The target is a bacterial acyl carrier protein: MESLRELKDRIRTLVAEQLGLDVAEVDPEANILDDLGADSLDVVELVMILEDEFDIEVPDEAAEAMRTIADFERYVAKQVA

The starting design is a 69-residue minibinder: PSPEQRERRRRRQEQFRRLKALNRDLRALGIDLPPELGRSLKKFRSRDPAEGEEAVADWAAFVEAAKRQ

The site on the target is an acidic surface with a few hydrophobic side chains. It takes in helical residues S40, L41, D42, V44, E45, M48, E51, D52, D60 and E64, along with loop residues D39, D55, I56 and V58. All structures and binding outcomes here are computed, not measured. Each trial mutates the best design so far, initially the starting binder, which cannot be placed on the target with confidence.

Trial 1 makes R12→Q in the binder's first helix, with no reliable contacts to go on. Is this variant expected to keep, gain or lose binding?

Prediction: Likely to keep it, such as it is. Removing this positive charge leaves the pose uncertain, and the starting design stays.

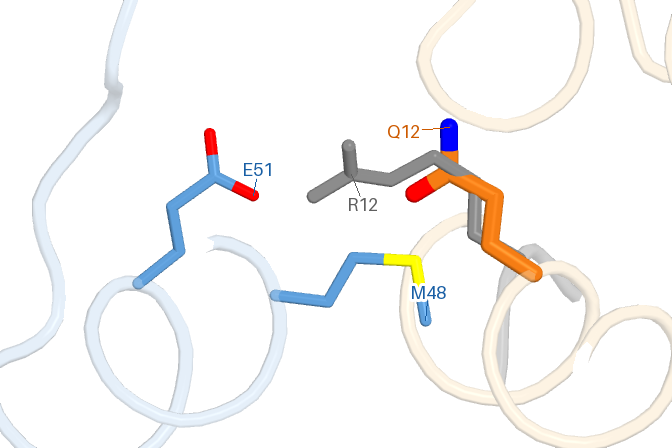
R12→Q near target M48 and E51, with the old side chain gray, the new one orange and target residues blue. Each close-up shows one of several predicted models, with close polar atoms joined by dashes; the text follows the consensus of the predictions, so the two can differ.

Trial 2 tries R9→W in the same unplaced helix. Which ranks as the stronger binder, the variant or the starting design?

Prediction: Neither; they look equivalent. A large aromatic side chain brings no clear pose and is not kept.

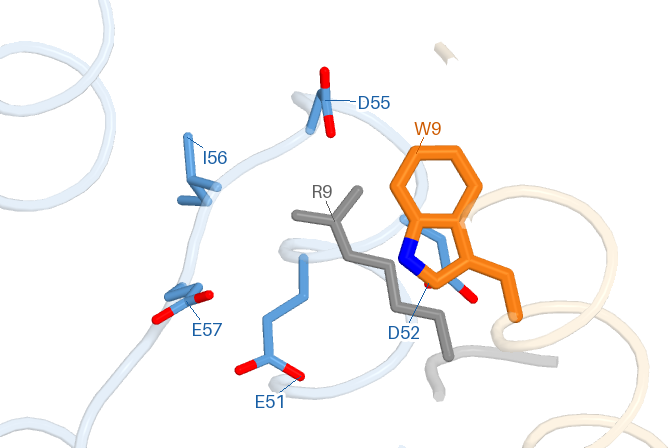
R9→W with target E51, D52 and D55.

Trial 3 changes the binder's first residue, which has no established partner. Does P1→M damage the interface?

Prediction: No, binding likely stays about where it was. The placement is still unresolved, so proline remains.

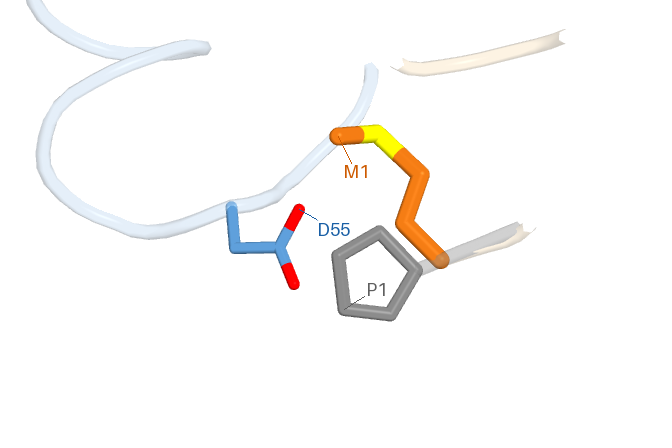
P1→M with target D55.

Trial 4 combines R8→F and R12→Q in helix 1 with K42→E in helix 2, none with known contacts. What's the binding outcome?

Prediction: A reduction, again without a dependable pose. Shedding positive charge may be costly against an acidic target. R12→Q was neutral alone, which casts suspicion on the other mutations or the combination.

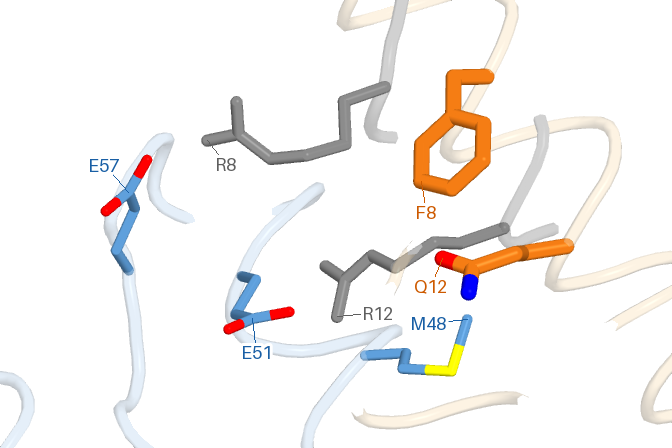
R12→Q and R8→F with target M48, E51 and E57.

Trial 5 makes R9→D, K42→H and R45→I, still with no trustworthy contacts as a guide. Does this improve or worsen binding?

Prediction: Worsens it. No settled pose emerges to explain why, though the binder again gives up positive charge.

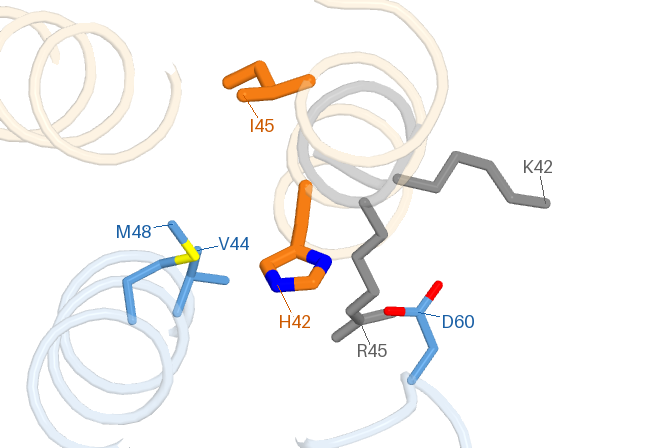
R45→I and K42→H with target V44, M48 and D60, the old binder laid onto the new pose.

Trial 6 brings in P1→Y, R9→I and L41→F, the last in helix 2 of the still unplaced binder. True or false: this variant would outperform the starting design.

Prediction: False, it would underperform. The pose remains too uncertain to assign blame, and the starting design stands.

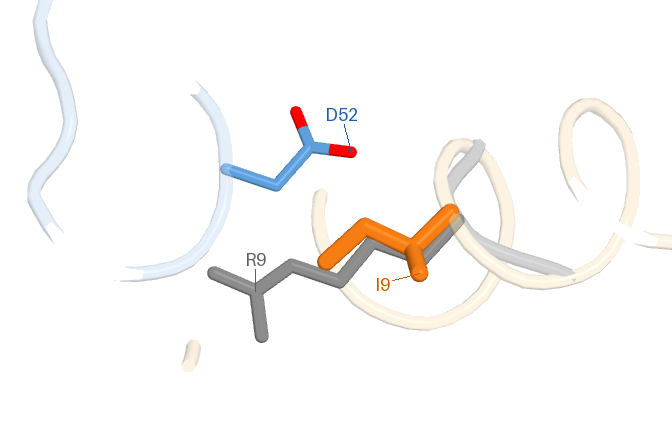
R9→I with target D52, the old binder laid onto the new pose.

Trial 7 makes Q13→K in helix 1, where the glutamine has no established contacts. Should we expect binding to hold, rise or fall?

Prediction: Likely to rise. The binder now takes a confident pose, with K13 lying against target M48 and D52 and forming a salt bridge to D52. Lysine probably suits this spot because its hydrocarbon stem can cover methionine while its charged tip reaches aspartate. The mutation is carried forward.

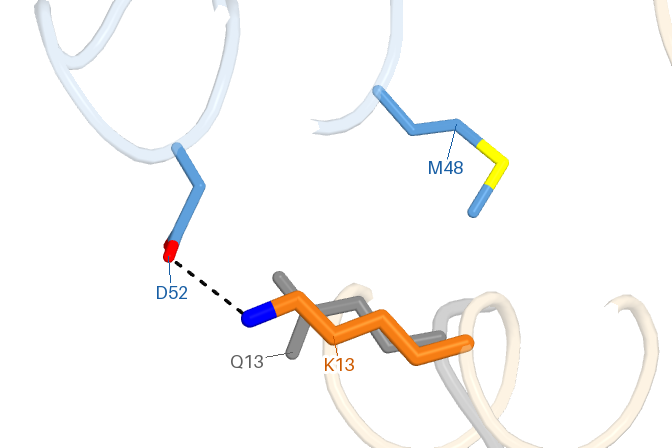
Q13→K with target M48 and D52.

Trial 8 makes N23→Q in helix 1, where the asparagine rests against target L41. Ranked against the best design so far, which binds more strongly?

Prediction: The variant appears stronger, and it is kept. Q23 still touches target L41 and adds a hydrogen bond to target D39, plausibly thanks to its longer reach. Nearby, binder R27 gains a salt bridge to D39, while binder K20 shifts from target E45 to contact L41 and pair with D42.

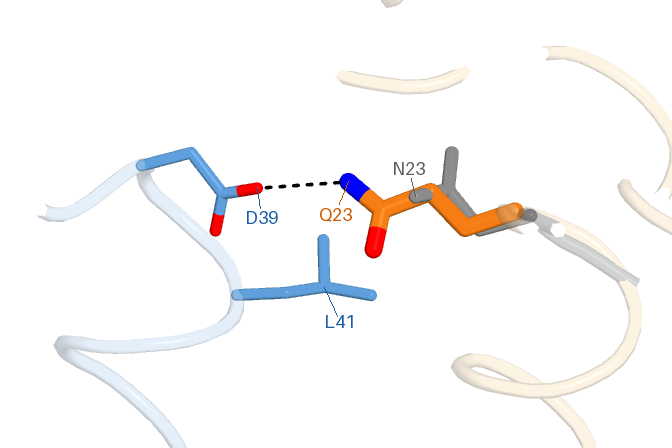
N23→Q with target D39 and L41.

Trial 9 turns to the binder's own L41, which nestles against target L41 and V44. Does L41→E damage the interface?

Prediction: Yes, binding likely suffers badly, and the binder loses its defined pose. Glutamate puts a negative charge against a hydrophobic patch ringed by acids, probably a poor match on both counts. Leucine stays.

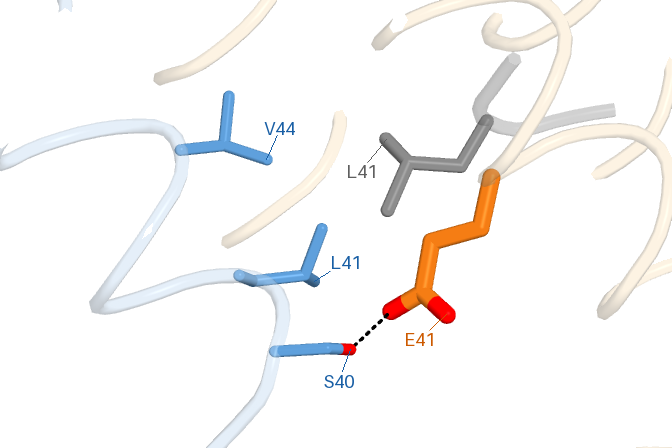
Binder L41→E with target S40, L41 and V44.

Trial 10 combines F16→W, R45→Y and R47→H. Binder F16 covers target L41, V44, E45 and M48. R45 lies against target V44 and forms salt bridges with D60 and E64, while R47, in a loop, pairs with target E51 and E57. What happens to binding?

Prediction: A large reduction, with no reliable pose left. Tryptophan may crowd the hydrophobic patch, and neither tyrosine nor histidine offers arginine's dependable charge. Their separate effects are unknown.

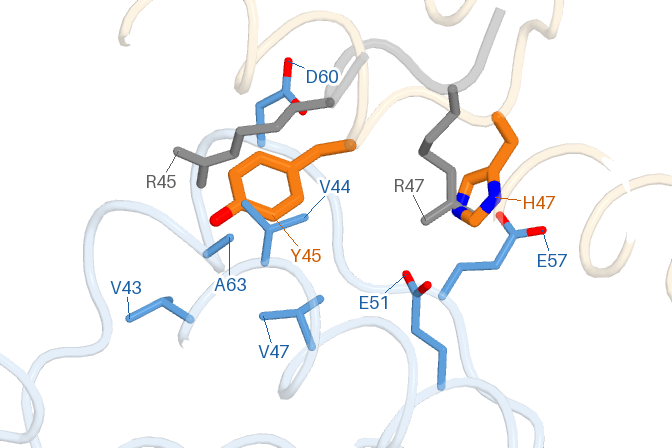
R45→Y and R47→H with target V44, E51, E57 and D60.

Trial 11 makes Q5→R, Q23→L and W59→L. Binder Q5 grazes target E57, Q23 hydrogen-bonds to target D39 and touches L41, and W59 in helix 3 also leans on target L41. Is binding better or worse?

Prediction: Much worse, and the pose becomes uncertain. Leucine cannot make Q23's hydrogen bond and offers less surface than tryptophan, so either loss could contribute. The added arginine does not rescue the set.

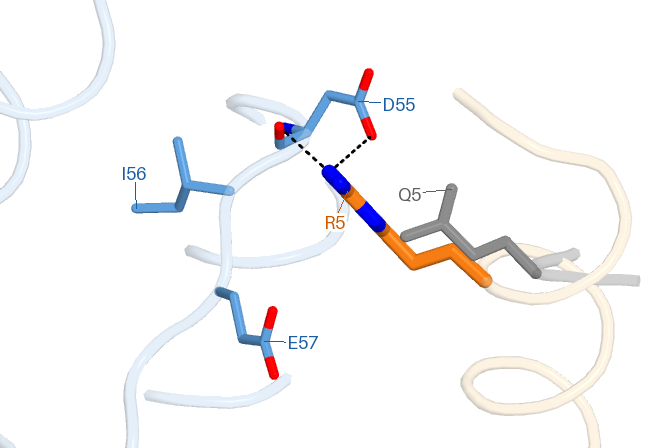
Q5→R with target D55, I56 and E57.

Trial 12 pairs Q5→I, at that glancing contact with target E57, with G38→I in helix 2, where glycine has no lasting partner. True or false: this variant would beat the best design so far.

Prediction: True, it would beat it, and both mutations are kept. I5 only brushes target E57, and I38 only brushes S40. Elsewhere, binder R9 and K42 gain salt bridges to target D52 and D60 respectively, and binder L41 reaches target S40. K13 loses its packing against D52. The benefit may be indirect, perhaps from firming up helix 2 by replacing glycine, but neither mutation is tested alone.

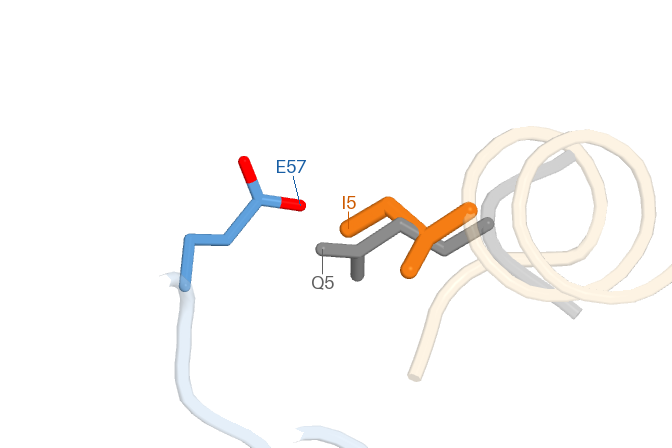
Q5→I with target E57.

Trial 13 tries F16→Y and R45→L. Binder F16 sits over target L41, V44, E45 and M48, and R45 reaches across V44 to pair with D60 and E64. Will binding be kept, gained or lost?

Prediction: Likely lost, by a wide margin, along with any clear pose. Leucine cannot form those salt bridges, and tyrosine's hydroxyl may fit poorly in the patch. Either could be responsible.

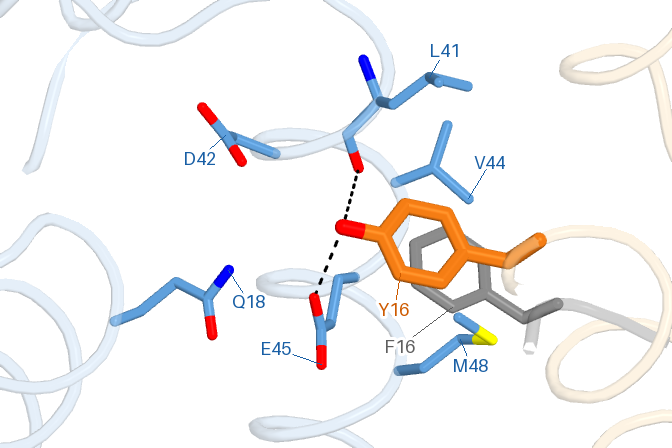
F16→Y with target L41, V44, E45 and M48.

Trial 14 makes K13→R, R17→D and E51→L. Binder K13 touches target M48 and pairs with D52, while binder R17 (helix 1) and E51 (helix 3) have no consistent target contacts. Which binds more strongly, the variant or the best design so far?

Prediction: The variant appears stronger, and all three mutations carry forward. R13 keeps the M48 contact but not the salt bridge, and D17 and L51 make no persistent contacts. Binder R47 gains a hydrogen bond to the backbone of target V58, while K42 lets go of D60. These contacts do not clearly explain the gain.

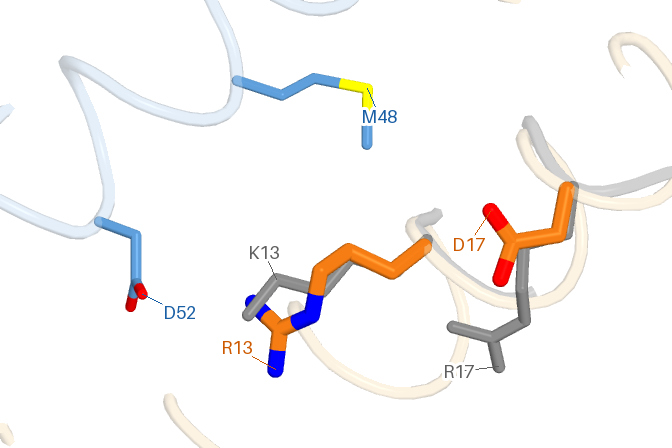
K13→R and R17→D with target M48 and D52.

Trial 15 combines R13→E, F16→M and K42→Q. Binder R13 rests on target M48, F16 covers the hydrophobic patch, and K42 skims target E64. Do these mutations harm the interface?

Prediction: Yes, binding likely suffers. M16 keeps phenylalanine's partners and Q42 still skims E64, but E13 sits close to target D52, making charge repulsion a plausible cause. Binder K20 also loses target L41 and D42, and P1 loses D55. New contacts from binder R12 to target M48 and E51, and from L19 to target L41, apparently fail to compensate.

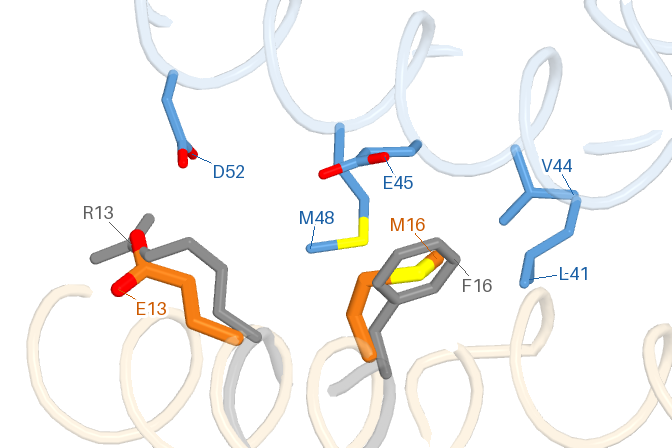
F16→M and R13→E with target L41, V44, M48 and D52.

Trial 16 makes R12→Q, I31→L and A65→R. Binder R12 just reaches target M48, while I31 (a loop) and A65 (helix 3) have no regular partners. How does binding respond?

Prediction: No meaningful shift, so the mutations are dropped. Their contacts are unchanged, suggesting these positions are peripheral. Binder R9 gains a hydrogen bond to the backbone of target E51 and K42 regains D60, while K20 loses a salt bridge to E45 that had returned.

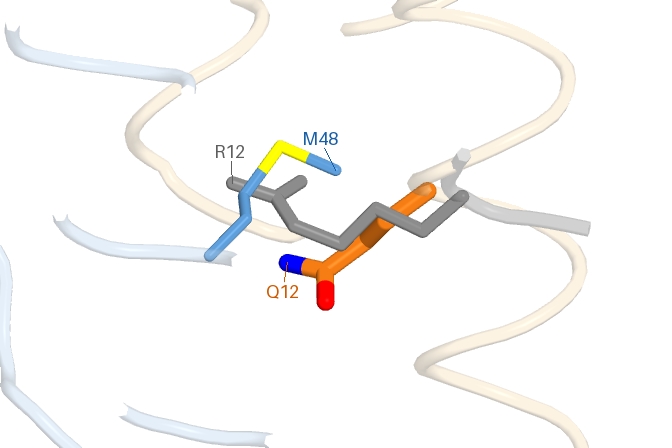
R12→Q with target M48.

Trial 17 makes R13→L, L33→I and K42→R. Binder R13 lies on target M48, loop residue L33 grazes target L41, and K42 grazes E64. Does this improve or worsen binding?

Prediction: Worsens it greatly. L13 keeps M48, I33 lightly touches target D39 and L41, and R42 even gains a salt bridge to E64. However, binder K20 loses target L41 and D42, and R27 loses D39. Those losses, or the missing charge at position 13, may explain the drop, but no single mutation can be blamed.

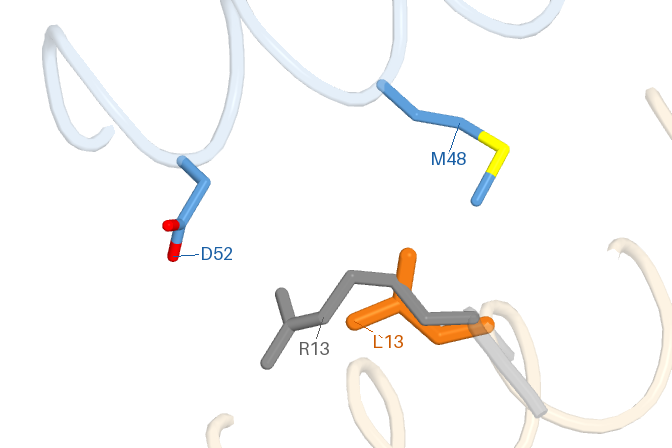
R13→L with target M48 and D52.

The best design overall comes from trial 14 and carries Q5→I, Q13→R, R17→D, N23→Q, G38→I and E51→L. It has a confident modelled interface and is predicted to bind far better than the start: PSPEIRERRRRRREQFDRLKALQRDLRALGIDLPPELIRSLKKFRSRDPALGEEAVADWAAFVEAAKRQ

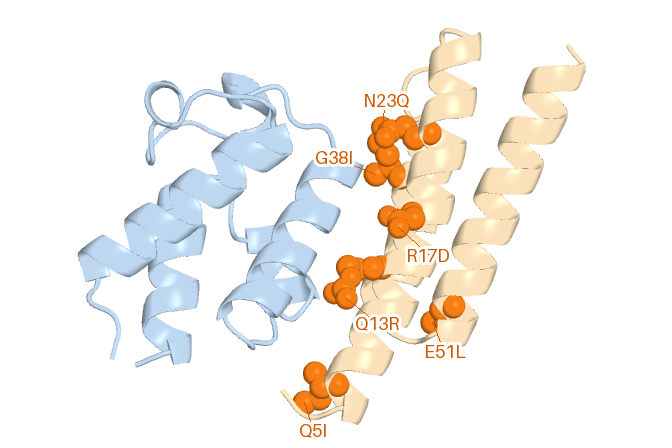
The final complex, with the target pale blue, the binder pale orange and side chains that differ from the start as orange spheres.

For this target, the predictions favor a hydrophobic center with a positively charged rim. Binder F16, L41, F44 and W59 together cover target L41, V44 and M48. Around them, binder R9 pairs with target D52 and D55, K20 with D42 and E45, R27 with D39, R45 with D60 and E64, and R47 with E51. Position 13 does best with a long, basic side chain over target M48, and position 23 with a glutamine that reaches target D39.

The clearest thing to avoid is a negative charge at binder position 41. Variants that replace F16 or R45, or take the positive charge off position 13, also fare worse, though always alongside other mutations. Placement seems to matter more than total charge: the best design tolerates an aspartate at position 17, which makes no steady contact, and an extra salt bridge does not guarantee better predicted binding.